User: The target is an iron-only hydrogenase system regulator from Bacteroidota, possibly one domain of it.

Target sequence: MKEIRILGLLIIDRIKEAGQTQRLLTDNAAIIRSRLGFHEVTEATCSRTGVILLQLTGSSDQQDLLEASLRALRGVEVQRMRFEL

Starting antibody Fv, each chain numbered sequentially: VH: EVQLVESGGGLVQPGGSLRLSCAASGFSLLYAESHWVRQAPGKGLEWVASITPIIDETSYADSVKGRFTISADTSKNTAYLQMNSLRAEDTAVYYCARQDYDPNLDYNINAMQYWGQGTLVTVSS VL: DIQMTQSPSSLSASVGDRVTITCRASQSIYFYLAWYQQKPGSAPSLLIYSASNLASGVPSRFSGSRSGTDFTLTISSLQPEDFATYYCQQSGLSDPYTFGQGTKVEIK

Predicted complex (target, then binder):
């Protein structure tokens, strides 16, 4: 059974934490099918928070490792959406 | 079920060394952040060190930097605390504690969900 | 280093009372605060994570809240088994992952 996994990342302070997140995403680019980034535009204090959506591919083991690595980063909150086909 | 078992505590003279172990079962240490937290007799909790093997990171409290080394052997599912140059103020019960990052278990908690029972270290001449 | 100032250091209350324990961070820690319960002779156990989320198996009489750098643990109706020491901890930003000094709760 095929699975579509989407991860939502909330980066609490993207000024402080963006480097490790970007390195993980770059190192795992082969299993990232789609990536979309957002940040708030309405207030200066809100602009430090970032949101990234990732659509994953690759094996279940590869996706689990990337998700766990992202969850281990301080200031990065991860939510999973899963669809089974 | 998740279990953490500390060992290696004991009586040691100032300047001595001791190695604590935290054997884990019911989960993979690769998907966990492991912590050592100590409690001196009659005192509160003091965070000592952490290791996050999946991103290859370690952290230490200032009071132990240069003297203590945290490590993990994922093949033995065990975390270690090597304590060198021990001082009287290092006397405490040492707990190992952990946070899971395994997406197939209880995960995403920025807190220490699992604790061992502690091992006593006494530094006395 | 982030200091966590916990208040009060001890309190006595009767079964059924509402109990409030506070914890103040010396700088912003966002929602990265945990609460632990420790009974005499035992290891700590997790009560609240991310400021307000109940850990698995924790009774609903426990709750956590945040206002800026001020965090509150509330026990809505104190029970005899709630006799323990409670600790807050900065749990998510950078090291050190500092604990408050603890609040001992005694049942009258």
């Amino acid at each position: 059974m095929k699975e579509i996994r989407i991860l939502g990342l909330l980066i609490i302070d993207r000024i402080k934490e963006a480097g490790q997140t970007q390195r993980l995403l770059t190192d795992n680019a082969a299993i990232i099918r789609s990536r979309l980034g957002f940040h708030e535009v309405t207030e200066a204090t809100c602009s430090r928070t970032g949101v990234i959506l990732l659509q994953l591919t690759g094996s279940s083991d590869q996706q689990d490792l990337l998700e766990a690595s992202l969850r281990a980063l301080r200031g990065v909150e991860v939510q999973r959406m899963r669809f089974e086909l | 079920e998740v279990q953490l078992v500390e060992s290696g505590g004991g009586l040691v003279q100032p300047g001595g060394s001791l190695r604590l172990s935290c054997a884990a079962s019911g989960f993979s240490l690769l998907y966990a952040e492991s912590h050592w937290v100590r409690q001196a007799p009659g005192k509160g909790l003091e965070w000592v060190a952490s290791i996050t093997p999946i991103i290859d990171e370690t952290s230490y409290a200032d009071s132990v930097k240069g003297r203590f080394t945290i490590s993990a052997d994922t093949s033995k599912n065990t975390a270690y605390l090597q304590m060198n140059s021990l001082r009287a103020e290092d006397t405490a019960v040492y707990y190992c504690a952990r946070q899971d990052y395994d997406p197939n278990l209880d995960y995403n908690i920025n807190a220490m969900q699992y604790w061992g029972q502690g091992t006593l270290v006494t530094v006395s001449s | 280093d982030i200091q966590m100032t916990q208040s009060p250091s001890s309190l006595s209350a009767s079964v059924g009372d509402r109990v409030t324990i506070t914890c103040r961070a010396s700088q912003s820690i966002y929602f990265y605060l945990a609460w632990y319960q420790q009974k005499p002779g035992s290891a700590p156990s997790l009560l609240i994570y991310s400021a307000s989320n109940l850990a698995s198996g924790v009774p609903s009489r426990f709750s956590g809240s945040r206002s800026g750098t001020d965090f509150t643990l509330t026990i809505s109706s104190l029970q005899p088994e709630d006799f323990a020491t409670y600790y807050c901890q900065q749990s998510g930003l950078s090291d050190p992952y500092t604990f408050g000094q603890g609040t001992k709760v005694e049942i009258k």

All structures and binding outcomes here are computed predictions, not measurements.

The first candidate carries H:I54→N and L:G92→W (H: is heavy chain, L: light chain, and unprefixed residues are the target's). H:I54 rests on L65, A68 and S69, while L:G92 grazes R74 and G75. Does it outperform the start?

Expert: No, it is predicted to bind far worse, so both substitutions are dropped. No reliable pose emerges. Asparagine may suit the largely nonpolar helix patch poorly, or tryptophan may not fit where glycine sat.

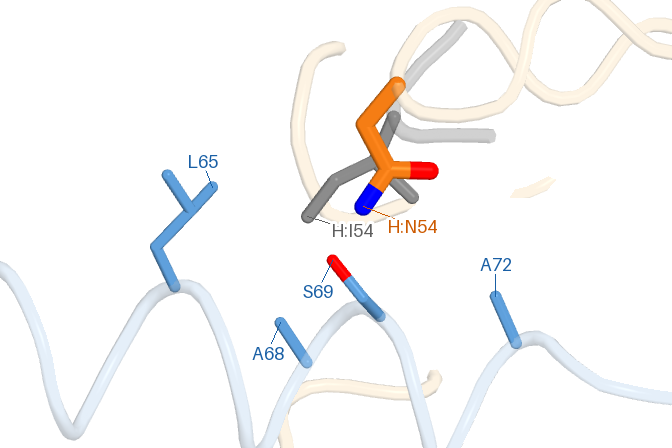
H:I54→N, overlaid on the earlier pose, near L65, A68, S69 and A72, with old side chains gray, new ones orange and target residues blue. Throughout, dashed lines are the polar contacts of just the one model drawn; the text follows the consensus of the predictions, so the two can differ.

User: L:Y32 lies against I12, G75 and E77 and hydrogen-bonds to E77, while L:L93 brushes R74. Will L:Y32→E with L:L93→D engage the target more strongly?

Expert: No, far less strongly in the prediction, and the pose is uncertain. Losing the ring and placing negative charge beside E77 is a plausible cause, though either substitution could be responsible.

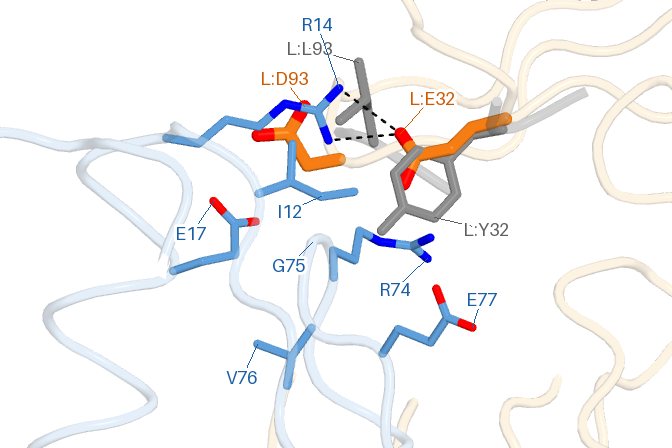
L:Y32→E and L:L93→D near I12, R74, G75 and E77.

User: H:I55 sits on S69, A72 and L73. How does H:I55→L, with L:Y32→R at that same tyrosine, change affinity?

Expert: It probably leaves it unchanged. Leucine keeps A72 and L73, while arginine forms a salt bridge with E77 and bonds to the R74 backbone. These may offset the lost ring, suggesting that positive charge suits this spot better than negative.

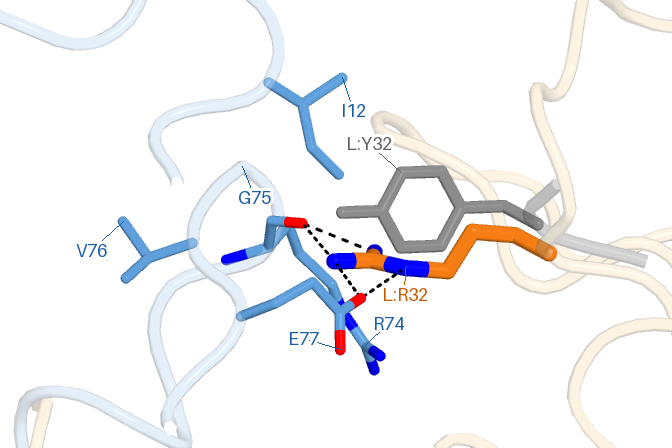
L:Y32→R near I12, R74, G75 and E77.

User: L:Y30 leans on I12, and L:S91 makes a backbone hydrogen bond with R74. How would a binder carrying L:Y30→F and L:S91→D fare?

Expert: Likely on par with the start. Both contacts persist, presumably because neither needs the hydroxyl that is removed.

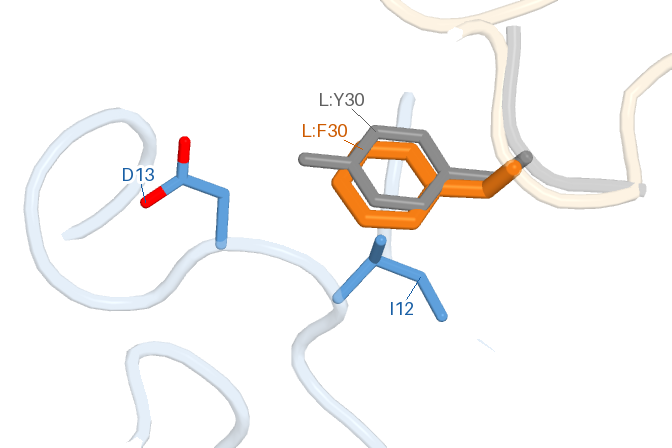
L:Y30→F beside I12 and D13.

User: H:E57 hydrogen-bonds to Q20, and H:Y107 skims R71. Does H:E57→L with H:Y107→L do anything to binding?

Expert: Not really, it is predicted to be neutral. H:L57 only grazes Q20 and H:L107 has no lasting contact, so the Q20 bond seems dispensable.

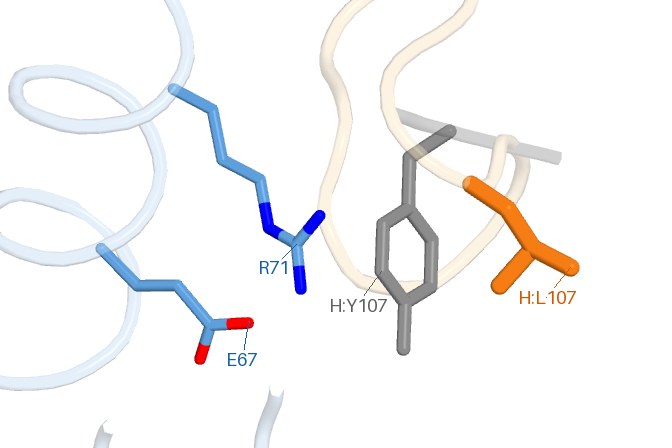
H:Y107→L near E67 and R71.

User: H:Y101 covers R71 and A72, and L:Y30 touches I12. Does a candidate with H:Y101→L and L:Y30→M outperform the start?

Expert: No, they perform alike in the model. Both replacements keep their partners, and H:L101 adds a backbone hydrogen bond with R71. Nonpolar bulk apparently serves as well as a ring at both sites.

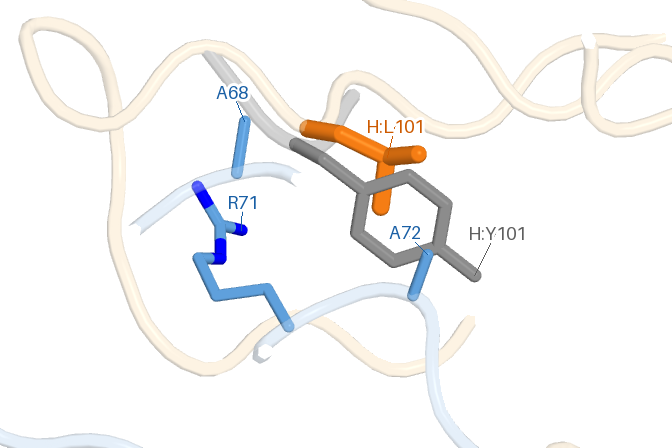
H:Y101→L near A68, R71 and A72.

User: Neither H:D102 nor L:D95 has a steady target contact. Will H:D102→S with L:D95→L let the binder engage more strongly?

Expert: Yes, it is predicted to bind more strongly, and it becomes the best design so far. H:S102 still makes no steady contact, but L:L95 settles against R74. H:E57 replaces H:E33 as the salt-bridge partner of R74, H:D106 pairs with R80, and H:N108 bonds to the V78 backbone. Shedding two unpaired charges may let the loops seat better, though neither substitution can be credited alone.

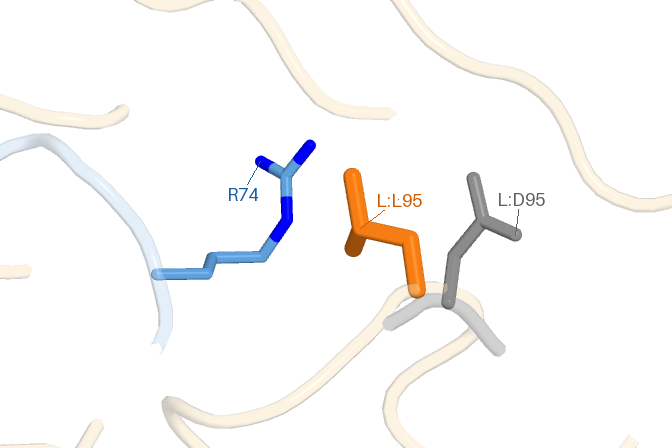
L:D95→L beside R74.

User: From that design, how do H:Y101→N and L:L95→N change affinity? The tyrosine lies on R71 and A72, the leucine on R74.

Expert: They probably leave it unchanged and are not kept. H:N101 retains only R71, and L:N95 scarcely reaches R74, although L:Y97 regains a hydrogen bond to it. The earlier gain may therefore owe more to removing aspartates than to leucine's packing.

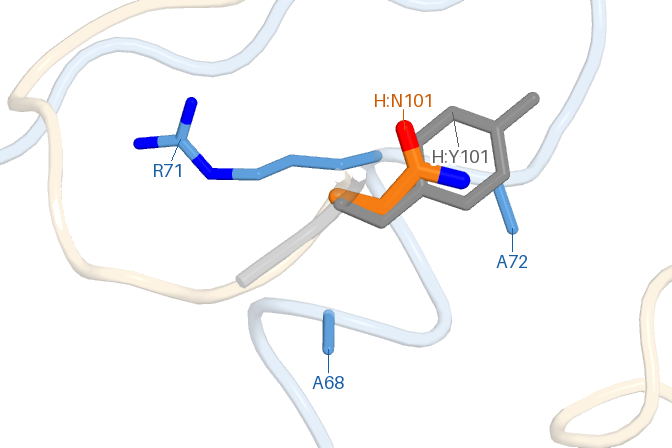
H:Y101→N near A68, R71 and A72.

User: H:I54 rests on L65, A68 and S69, and H:Y107 now has a backbone hydrogen bond with R71. How would H:I54→S with H:Y107→E fare?

Expert: Likely level with the best design so far. Serine touches only S69, but H:L30 picks up L65, perhaps compensating, and the R71 backbone bond survives. Tolerance of a polar residue here hints that L:G92→W caused the first candidate's predicted drop, though the backgrounds differ.

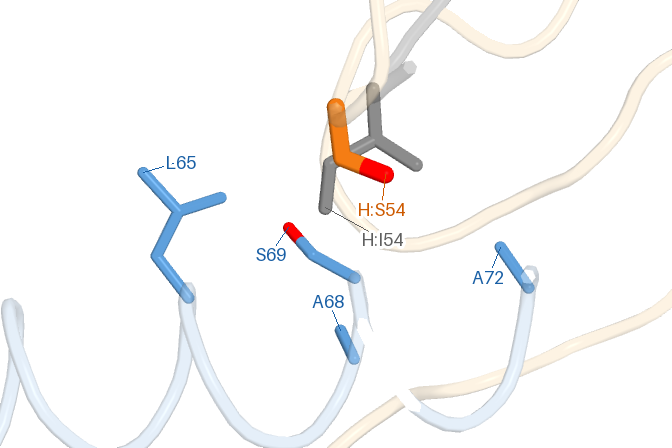
H:I54→S near L65, A68, S69 and A72.

User: With H:Y101 on R71 and A72, and H:Y107 bonded to R71, does H:Y101→F plus H:Y107→H do anything to binding?

Expert: Yes, it strengthens predicted binding, making this the best design so far. Phenylalanine keeps both partners, while histidine only brushes R71, V78 and Q79. H:E33 regains its salt bridge with R74, and H:D106 trades its bridge with R80 for packing. The restored charge pair may help, but the contacts neither explain the gain clearly nor assign it to one substitution.

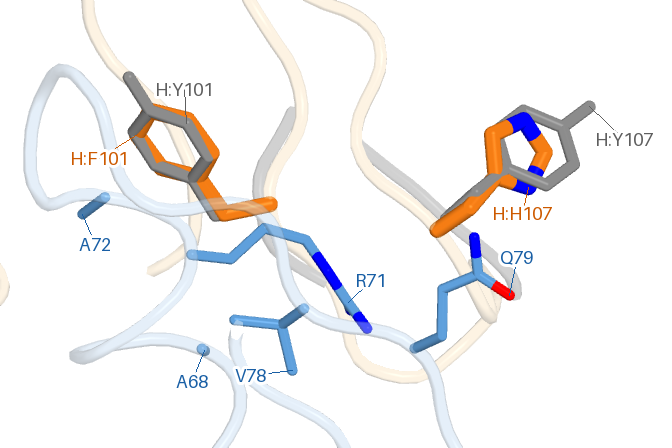
H:Y101→F and H:Y107→H near A68, R71, A72, V78 and Q79.

User: H:Y31 touches A68, while H:E57 bonds to Q20 and pairs with R74. Does adding H:Y31→F and H:E57→D outperform this design?

Expert: No, they are predicted to perform alike, so neither is kept. Phenylalanine adds L65. The shorter aspartate loses Q20 but holds R74, probably the more useful partner.

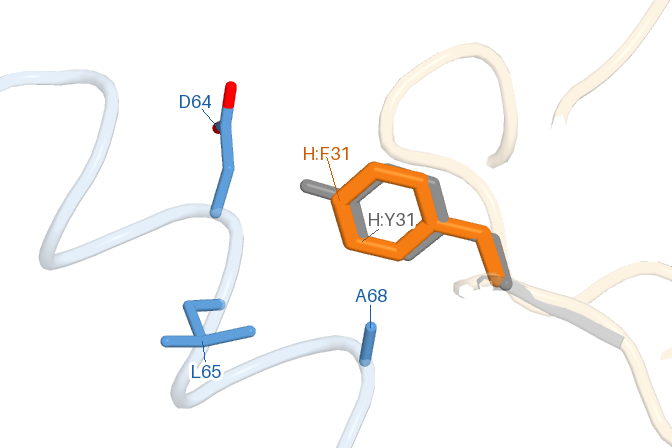
H:Y31→F near D64, L65 and A68.

User: H:P103 sits against D64 and has a backbone hydrogen bond with R80. Will H:P103→T with H:E57→D, at the Q20 and R74 contact, give stronger engagement?

Expert: No, about as strong by prediction. Aspartate again holds R74, while threonine merely grazes R80. New contacts from H:F101 to A68 and L:Y97 to R74 may balance the losses.

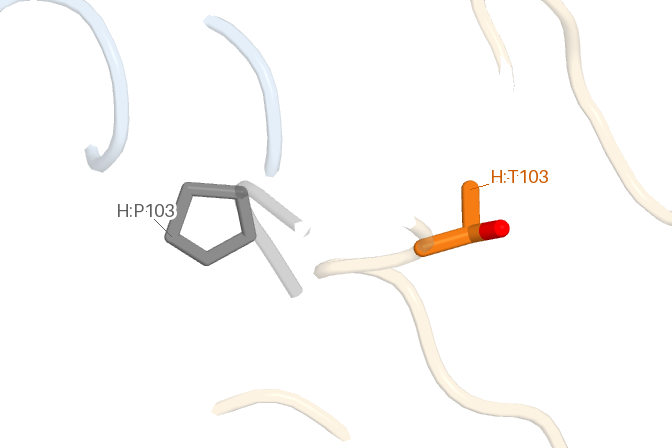
H:P103→T, with the old binder overlaid on the new pose and no target residue close enough to draw.

User: How does affinity change if H:Y31→F, at A68, accompanies H:P103→T, at D64 and R80?

Expert: It probably stays the same. Phenylalanine reaches L65 and A68, and this time threonine preserves proline's contacts. Since the outcome is similar with or without them, they likely contribute little.

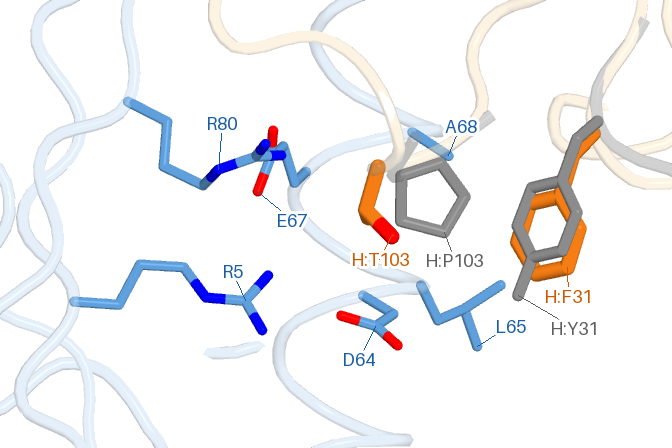
H:P103→T and H:Y31→F near D64, L65, A68 and R80.

User: H:N104, next to that proline, has no steady contact. How would H:P103→T with H:N104→S fare?

Expert: Likely on par with the best design so far. Both new residues only skim R80, so this stretch of loop appears tolerant of small polar side chains.

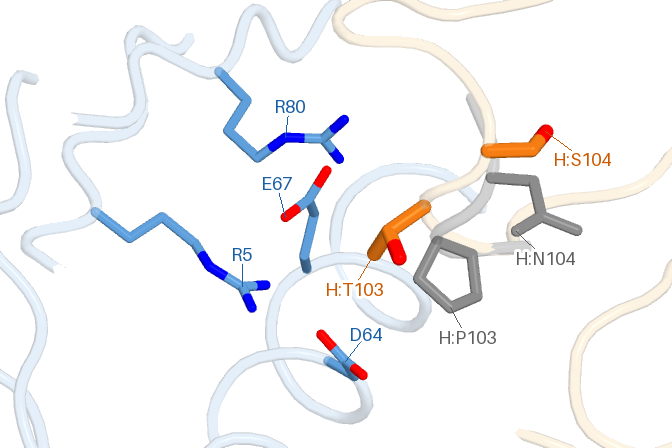
H:P103→T and H:N104→S near D64, E67 and R80.

User: H:F101 covers R71 and A72, and L:L93 lightly touches I12, R74 and G75. Does H:F101→L with L:L93→A do anything to binding?

Expert: Not really, it is neutral in the model. Leucine keeps R71 and A72, and alanine grazes I15. Both salt bridges to R74 disappear, which cautions against treating them as essential or as the source of the earlier gain.

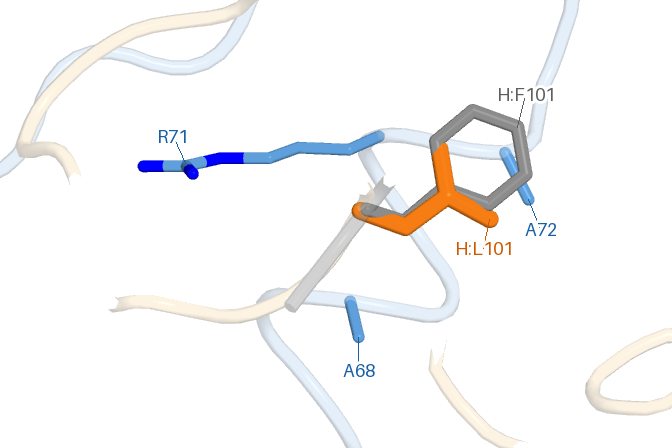
H:F101→L near A68, R71 and A72.

User: H:L29 has no steady contact, and H:Y31 touches A68. Does a candidate with H:L29→I and H:Y31→F outperform the best design so far?

Expert: No, their predicted binding is alike. Isoleucine stays out of contact and phenylalanine keeps A68, again suggesting that the hydroxyl is unnecessary.

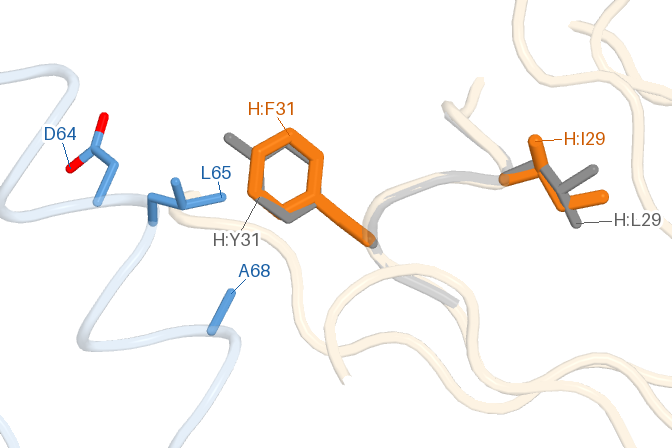
H:Y31→F and H:L29→I near D64, L65 and A68.

User: H:L105 makes backbone hydrogen bonds with R71 and R80, and L:F31 lies on I12 and E77. Will H:L105→V with L:F31→Y engage the target more strongly?

Expert: No, about as strongly, the model suggests. Tyrosine keeps the packing and adds a hydrogen bond to E77, while valine holds R80 but loses R71. The changes may cancel.

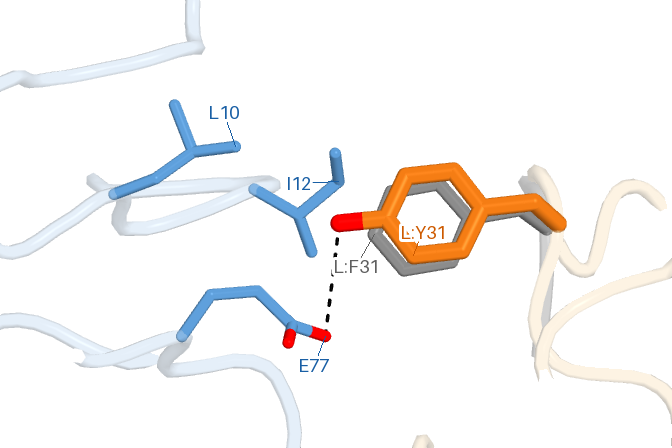
L:F31→Y near L10, I12 and E77.

User: Which design is best overall, and what does this target want?

Expert: The best carries H:Y101→F, H:D102→S, H:Y107→H and L:D95→L. It is predicted to bind far better than the start, with moderate confidence in the modelled interface.

Its sequence: VH: EVQLVESGGGLVQPGGSLRLSCAASGFSLLYAESHWVRQAPGKGLEWVASITPIIDETSYADSVKGRFTISADTSKNTAYLQMNSLRAEDTAVYYCARQDFSPNLDHNINAMQYWGQGTLVTVSS VL: DIQMTQSPSSLSASVGDRVTITCRASQSIYFYLAWYQQKPGSAPSLLIYSASNLASGVPSRFSGSRSGTDFTLTISSLQPEDFATYYCQQSGLSLPYTFGQGTKVEIK

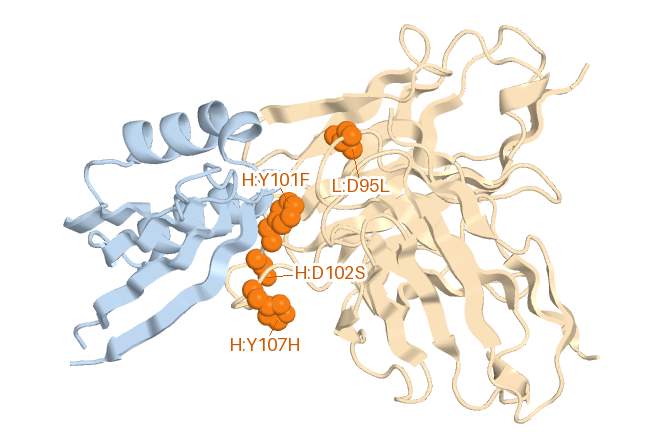
The final complex, with the target pale blue, the binder pale orange and side chains that differ from the start as orange spheres.

The predictions favor largely nonpolar cover for the helix from L65 to A72, supplied by H:Y31, H:I54, H:I55 and H:F101, with considerable freedom in the exact side chains. I12 takes aromatic or other nonpolar residues at L:30 and L:31, and E77 suits hydrogen-bond donors at L:32 and H:110. R74 is met by acids at H:33 and H:57 and by packing from L:L95 and L:Y97. The heavy-chain loop holds R71 and V76 to R80 largely through backbone hydrogen bonds and H:N108.

Uncharged residues at H:102 and L:95 are favored as a pair, as are H:F101 and H:H107. The combinations to avoid are H:I54→N with L:G92→W, and L:Y32→E with L:L93→D. The likeliest lessons are to keep L:92 small and to keep negative charge away from E77.